User: How can a small helical binder grip a surface that mixes greasy side chains with charges and exposed backbone? The target is a bacterial ATP-dependent RNA helicase HrpB C-terminal domain-containing protein.

Target: MCEVLWGMLSYGQQQEVRSIAPSHITVPAGSEIRLEYRLGTEAPVLRVRLQECFGLADTPAVDRGRRPVLMELLSPGFKPVQLTSDLRSFWSGTYFEVRKELRRRYPKHSWPENPLEAEAVRGVQKRR

Starting binder, 63 residues: MSEKMKEAIKNLKSVHKEIVKRVLKEAKKKKLSKKEKKKVKKFIKELRNLLYAIIYAFKRKYN

Structure prediction before any mutation:
């Protein structure tokens, strides 16, 4: 059924779609996450847990690198925490405000002072 | 956006609509389990996202 719709495109068109509108993005924790495309928006949405993004300095981009995605950063419980298209700015500022609450609500998870040097994880931190 | 591109998008939307209609009609005819209903919903969601990704790419290519 998806093959019927995709098959309407020529091979050249398929290659263009893959380069401009990729279906997934892999984050540092290794998760391959589907991008959500919406009509009438400038960028798709990437819904991902914050701890899976440790080590990711810049917002992933589509359109051959020209369009940063809109990141919906989630708690370990998959609740919305922050919406941003500027991940670098988030790490340098708002992350520290969000970190205070996340440390309280999710004390078994690691919420490092330096998220860019931290190991991205899908679960709780080891006992250390 | 060219008239050729607008026509291509129109055709993609028409085919998408027909696929969704067929899938829902067949699902209604069968008494699907909860697990099977979730698979149908997931398929429809993924198909819509594919359509939207194709449209996104077309609009970006031709400005």
């Amino acid at each position: 059924m998806c093959e019927v719709l995709w098959g309407m495109l020529s091979y050249g068109q398929q290659q263009e779609v893959r380069s401009i509108a990729p279906s997934h993005i892999t984050v540092p924790a290794g998760s391959e996450i589907r991008l959500e495309y919406r009509l009438g928006t400038e960028a798709p949405v990437l819904r991902v847990r914050l701890q899976e993004c440790f080590g990711l300095a810049d917002t992933p981009a589509v359109d051959r690198g020209r369009r940063p995605v809109l990141m919906e950063l989630l708690s370990p419980g998959f609740k919305p925490v922050q919406l941003t298209s500027d991940l670098r700015s988030f790490w340098s500022g708002t992350y520290f405000e969000v970190r205070k609450e996340l440390r309280r609500r999710y004390p078994k998870h690691s919420w490092p002072e330096n998220p860019l040097e931290a190991e991205a994880v899908r679960g709780v931190q080891k006992r250390r | 956006m060219s008239e050729k591109m607008k026509e291509a998008i129109k055709n993609l939307k028409s085919v998408h609509k027909e696929i969704v209609k067929r899938v829902l009609k067949e699902a209604k005819k069968k008494k699907l389990s909860k697990k099977e209903k979730k698979k149908v919903k997931k398929f429809i969601k993924e198909l819509r996202n594919l359509l939207y990704a194709i449209i996104y790419a077309f609009k970006r290519k031709y400005n």

Advisor: It has to cover the nonpolar patches without burying polar groups that lack partners. Here two binder helices face the target. All structures and binding effects are computational predictions, not measurements.

User: Rate the binder mutations p.Ala8Leu and p.Phe43Tyr as positive, negative or null for affinity.

Advisor: Positive, by prediction, so this variant becomes the running best. In the first helix, Leu8 brushes the target's Met8, Leu9 and Gln13, where alanine made no lasting contact. In the second, Tyr43 keeps target Met1 but loses Cys2. Extra nonpolar coverage may help, though neither mutation is tested alone.

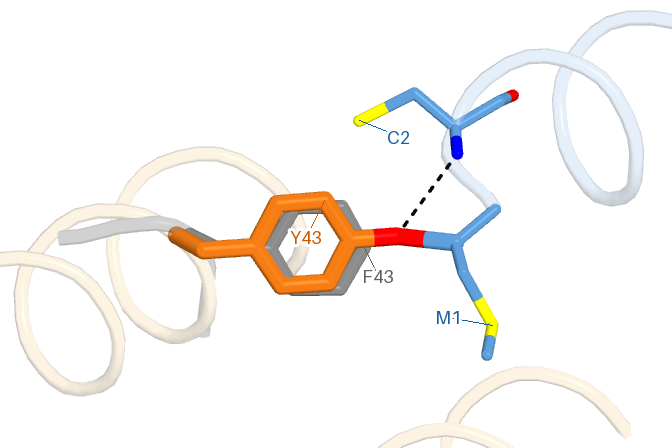
p.Phe43Tyr beside target Met1 and Cys2, with the old side chain gray, the new one orange and target residues blue. Throughout, dashed lines are the polar contacts of just the one model drawn; the description keeps to bonds found in a majority of the models.

User: Is the variant with p.Leu12Gln and p.Tyr56Trp a better binder than the running best?

Advisor: No, it is predicted to be poorer. Gln12 hydrogen-bonds to the backbone of target Leu5 but loses Leu9, putting a polar group on a greasy patch. Trp56 keeps most of tyrosine's neighbors and shifts its backbone hydrogen bond from target Glu42 to Thr41. Either could be responsible.

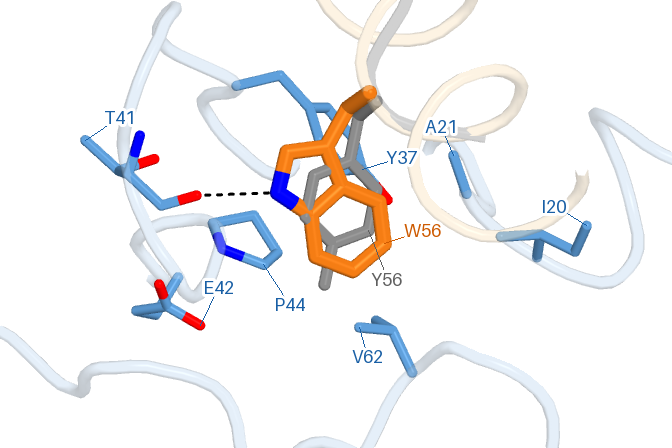
p.Tyr56Trp among target Ile20, Tyr37, Thr41, Glu42, Pro44 and Val62.

User: Suppose p.Tyr43Ile and p.Leu50Ile are introduced. What happens to binding?

Advisor: Probably little change in the prediction, so neither is kept. Ile43 lets go of target Met1, which the binder's Leu47 picks up. Ile50 retains target Leu5 and Trp6 and adds Cys2, so losses and gains may cancel.

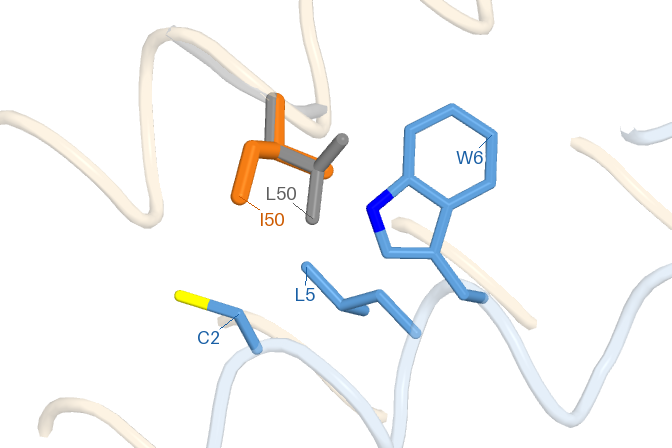
p.Leu50Ile with target Cys2, Leu5 and Trp6.

User: How do p.Leu8Ala, p.Leu50His and p.Lys61Arg rate together?

Advisor: Strongly negative for predicted affinity. His50 abandons the target's Leu5 and Trp6 for Met1, and Ala8 gives up leucine's light contacts. Arg61 forms a salt bridge with target Glu16 but also nears the positive Arg64. A polar imidazole plausibly suits the hydrophobic patch badly, though the damage may be shared.

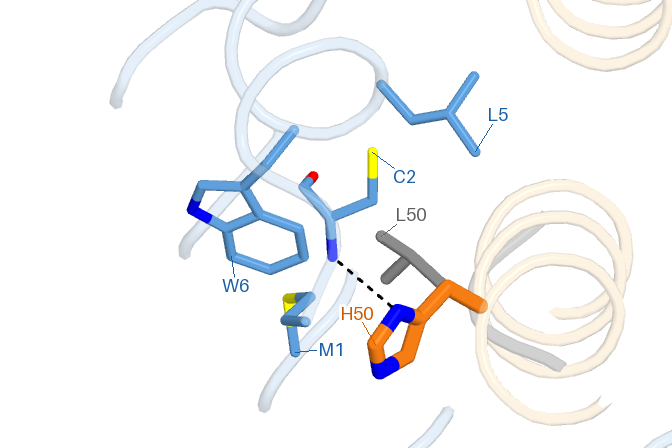
p.Leu50His near target Met1, Cys2, Leu5 and Trp6.

User: Do p.Leu50Phe, p.Phe58Leu and p.Lys61Ala make a better binder?

Advisor: Yes, in the model, and this variant is the new running best. Phe50 spans target Met1 and Cys2 as well as Leu5 and Trp6. Leu58 keeps only Gln13, losing Leu9 and Val17, while Ala61 still touches target Glu16. The broad nonpolar ring at 50 is an appealing explanation, but the mutations arrive together.

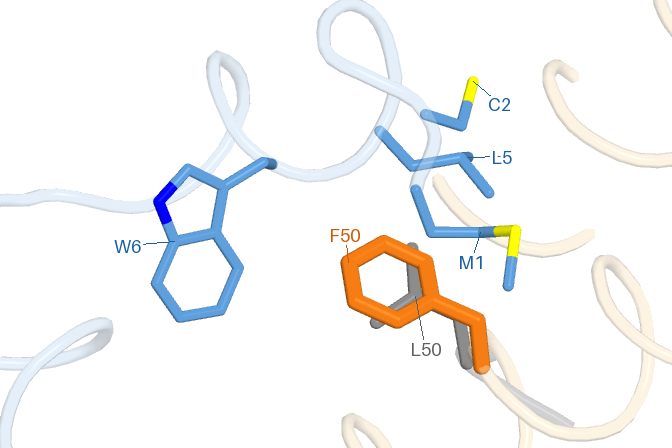
p.Leu50Phe against target Met1, Cys2, Leu5 and Trp6.

User: What would p.Glu46Gln, p.Leu47Phe and p.Tyr56Met do?

Advisor: Predicted binding weakens greatly. Tyr56, in the second helix, lies among target Ile20, Tyr37, Glu42, Pro44 and Val62 and hydrogen-bonds to the Glu42 backbone. Methionine, with neither ring nor hydroxyl, retains only Tyr37. Gln46 loses the salt bridge to target Arg34, while Phe47 adds Met1. The underfilled pocket at 56 is a likely contributor.

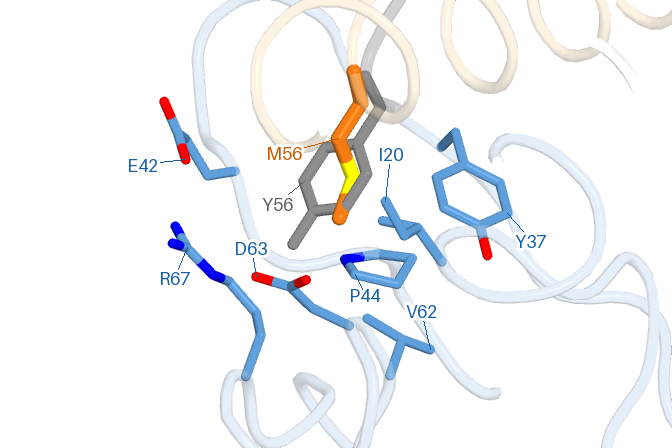
p.Tyr56Met amid target Ile20, Tyr37, Glu42, Pro44 and Val62.

User: Positive, negative or null: p.Lys13Met with p.Glu46Arg?

Advisor: Most likely null for predicted affinity. Met13 grazes target Leu39, as lysine does. Arg46 still lies against target Arg34, now with a like charge in place of the salt bridge. That ion pair therefore seems dispensable, perhaps because water screens the charges.

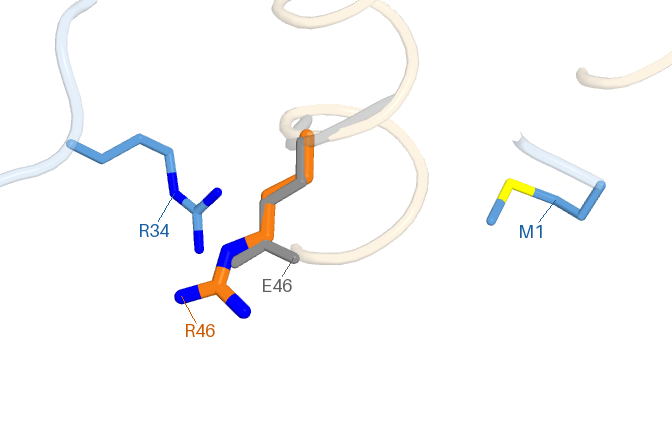
p.Glu46Arg near target Met1 and Arg34.

User: Does a variant with p.His16Phe, p.Leu47Ala and p.Ala57Gly beat the running best?

Advisor: No, they are predicted to be on par. Phe16 adds target Met1 to its Leu5 contact, while Ala47 trades Cys2 and Leu5 for Met1. Gly57 only skims target Val17, Ile20 and Ala21, where alanine rests firmly on the first two. The larger ring may offset the trimming, or these contacts may matter little.

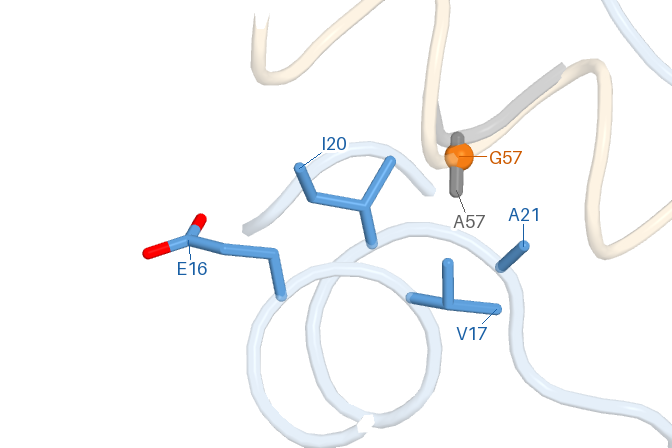
p.Ala57Gly facing target Glu16, Val17, Ile20 and Ala21.

User: Suppose the binder carries p.Ile19Leu and p.Arg60Leu.

Advisor: Little change is expected. Leu19 touches target Val4 and Leu5, just as isoleucine does. Leu60 stays against target Ile20 and Asp63, losing the salt bridge and backbone hydrogen bond to Glu42 but also the repulsion from Arg67. Those effects may balance.

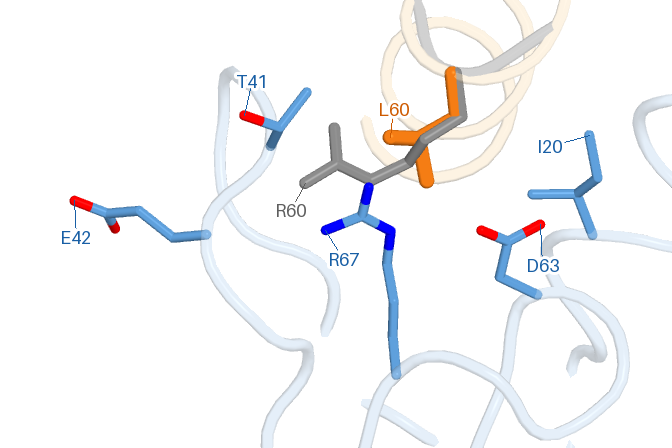
p.Arg60Leu with target Ile20, Thr41, Glu42, Asp63 and Arg67.

User: Rate p.Val15Leu together with p.Ala53Val.

Advisor: Negative, the prediction says. Both reach further: Leu15 adds target Val4 to Leu5 and Met8, and Val53 adds Ala21 to Tyr37. However, the binder's His16 and Ile19 lose target Leu5. Extra bulk may disturb a close fit, although the contacts do not settle this.

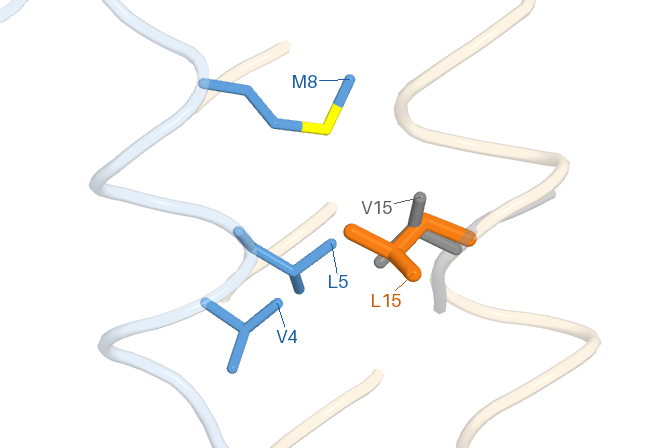
p.Val15Leu beside target Val4, Leu5 and Met8.

User: Is the binder better with p.Ala57Gly and p.Arg60Glu?

Advisor: No, it is modelled as about equal. Gly57 again loosens contact with target Val17 and Ile20. Glu60 loses the bonds to target Glu42 and sits near the like-charged Asp63, yet still touches Ile20. With arginine, leucine and glutamate all tolerated, charge at 60 appears unimportant.

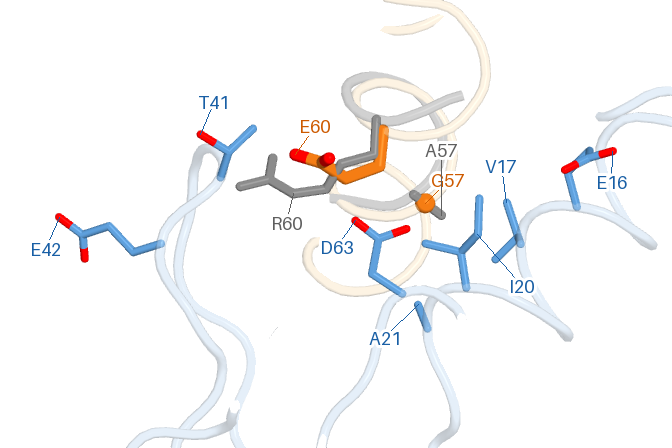
p.Arg60Glu and p.Ala57Gly near target Val17, Ile20, Glu42 and Asp63.

User: What happens with p.Tyr52Gln, p.Ile54Tyr and p.Ala61Tyr?

Advisor: Predicted binding falls sharply, and the binder cannot be placed reliably, so its new contacts are unknown. In the running best, Tyr52 covers target Tyr37, Arg38 and Leu39, Ile54 nestles against Trp6, Leu9 and Val17, and Ala61 touches Glu16. Removing one ring while crowding in others could spoil the fit.

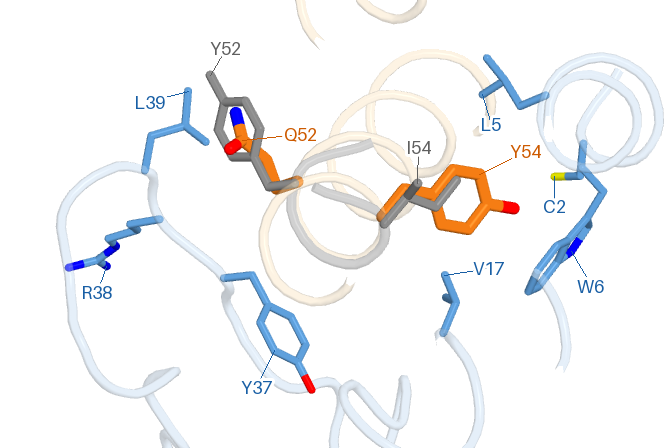
p.Ile54Tyr and p.Tyr52Gln with target Trp6, Val17, Tyr37, Arg38 and Leu39.

User: How would you rate p.Glu46Asp with p.Phe50Ile?

Advisor: Negative for predicted affinity. The shorter Asp46 keeps the salt bridge to target Arg34 but no longer lies against it. Ile50 loses target Met1 and only grazes Cys2, Leu5 and Trp6. Since 46 tolerates even charge reversal, thinner coverage at 50 seems the likelier cause.

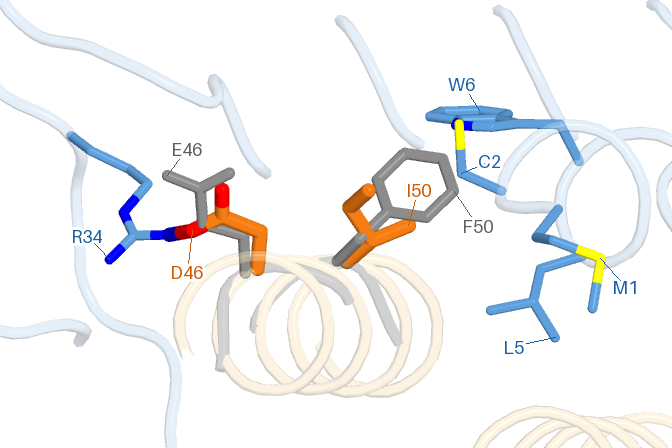
p.Phe50Ile and p.Glu46Asp with target Met1, Cys2, Leu5, Trp6 and Arg34.

User: Do p.Ile19Met, p.Leu47Ala and p.Tyr56Trp improve on the running best?

Advisor: No, the prediction puts them level. Met19 adds target Met1, and Ala47 again exchanges Cys2 and Leu5 for Met1. Trp56 fills tyrosine's pocket, extends to target Asp63 and Arg67, and hydrogen-bonds to the Thr41 backbone. Tryptophan looks acceptable here, which casts suspicion on p.Leu12Gln in the earlier pairing.

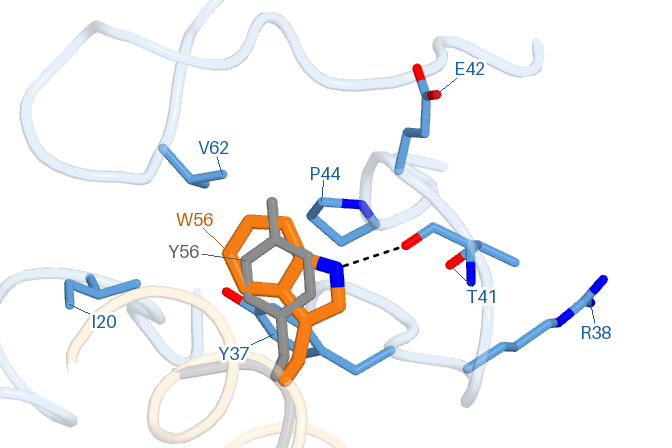
p.Tyr56Trp with target Ile20, Tyr37, Thr41, Glu42, Pro44 and Val62.

User: Suppose p.Leu12Tyr, p.Phe50Leu and p.Leu58Tyr go in.

Advisor: Binding is expected to weaken greatly. Leu50 keeps target Leu5 and Trp6 but loses Met1 and Cys2. Tyr12 gains target Leu5 and a hydrogen bond to the Met8 backbone, while Tyr58 moves from Gln13 to Leu9. The binder's His16 and Ile19 lose Leu5, and its Ile54 loses Val17. Bulky tyrosines may displace their neighbors, compounding the loss of the ring at 50.

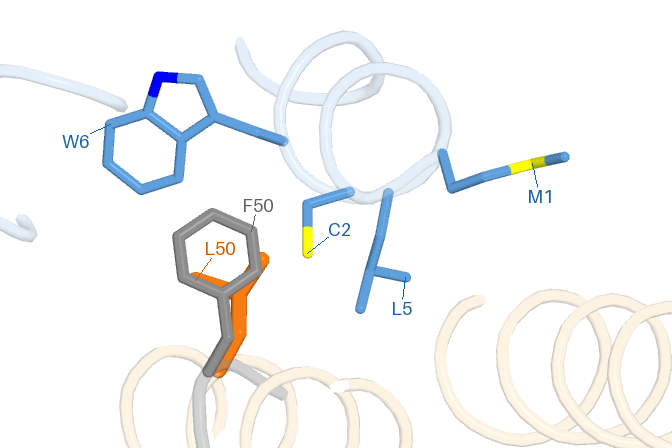
p.Phe50Leu beside target Met1, Cys2, Leu5 and Trp6.

User: Rate p.His16Asn, p.Glu46Ile and p.Tyr56Arg.

Advisor: Strongly negative in the prediction, with no trustworthy binding geometry. The mutations replace the side chains that meet target Leu5, Arg34 and the pocket around Tyr37, respectively. Arginine at 56 would bring a charge into largely nonpolar surroundings, a plausible but unproven cause.

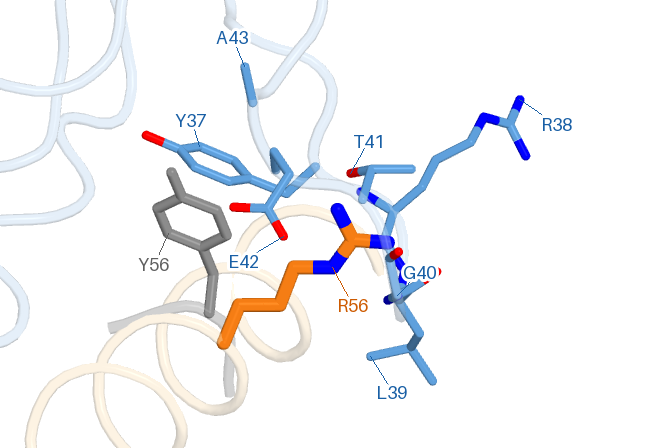
p.Tyr56Arg, overlaid on the running best's pose, near target Tyr37, Arg38, Leu39, Thr41 and Glu42.

User: Is a variant with p.Phe50Tyr, p.Ile55Glu and p.Ala57Asn the better binder?

Advisor: No, it is predicted to be far poorer, and its placement is too uncertain to read contacts from. Each mutation adds polarity at a nonpolar contact: Phe50 covers target Leu5 and Trp6, Ile55 meets Leu39, and Ala57 faces Val17 and Ile20. Burying those polar groups would probably be costly, but none can be singled out.

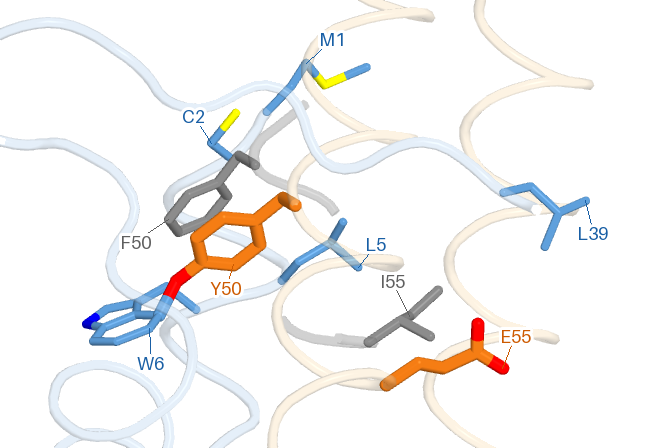
p.Phe50Tyr and p.Ile55Glu with target Met1, Cys2, Leu5, Trp6 and Leu39.

User: What would p.Leu47Gly and p.Tyr56Trp do to binding?

Advisor: Probably very little, by the model. Gly47 has only glancing contact with target Met1, Cys2 and Leu5, and Trp56 again occupies the pocket and bonds to the Thr41 backbone. Leucine's side chain at 47 appears expendable, at least alongside tryptophan.

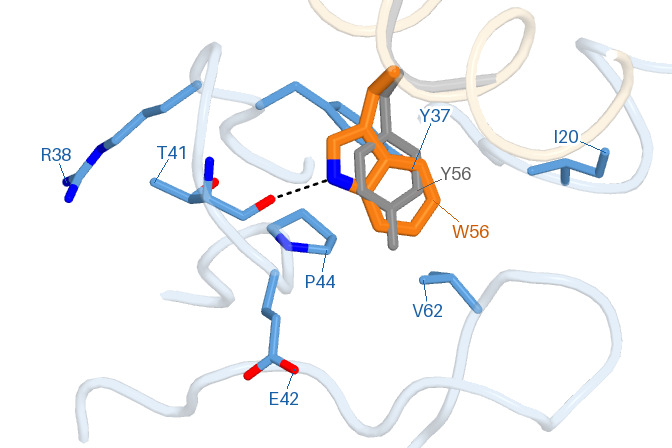
p.Tyr56Trp surrounded by target Ile20, Tyr37, Thr41, Glu42, Pro44 and Val62.

User: Which design is best overall?

Advisor: The one carrying p.Ala8Leu, p.Phe43Tyr, p.Leu50Phe, p.Phe58Leu and p.Lys61Ala. It is predicted to bind far better than the starting binder, with a confidently modelled interface.

Final binder: MSEKMKELIKNLKSVHKEIVKRVLKEAKKKKLSKKEKKKVKKYIKELRNFLYAIIYALKRAYN

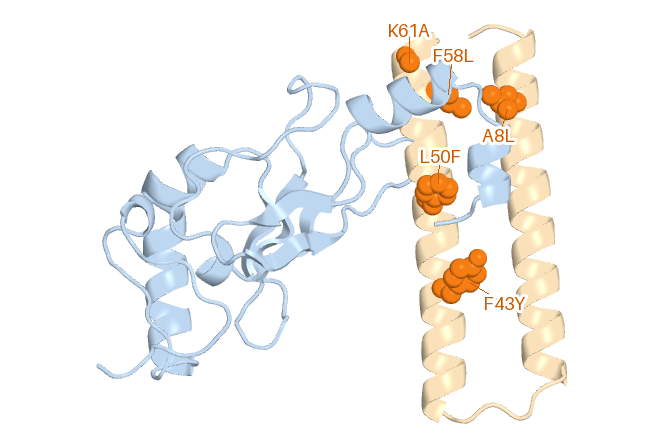
The whole final complex, with the target pale blue, the binder pale orange and side chains that differ from the start as orange spheres.

User: So what does this target want from a binder?

Advisor: The predictions favor two anchors on the second helix, though both are inferred from combined mutations. Position 50 does best with phenylalanine, covering the target's Met1, Cys2, Leu5 and Trp6. Position 56 suits tyrosine or tryptophan, an aromatic ring that lies among target Ile20, Tyr37, Pro44 and Val62 and donates a hydrogen bond to the loop backbone.

Around them, the favored design keeps Leu12, Val15, Ile54 and Ile55 on nonpolar patches, Tyr52 over target Tyr37 to Leu39, and small residues at 53 and 57. Its Asn49, never mutated, hydrogen-bonds to the backbone of target Leu35 and Tyr37. Position 47 can shrink, and charge at 46 and 60 seems to count for little.

The predictions argue against smaller or more polar side chains in place of Phe50, losing the ring at 56, and adding bulk or polarity to the snug nonpolar contacts at 12, 15 and 53 to 55.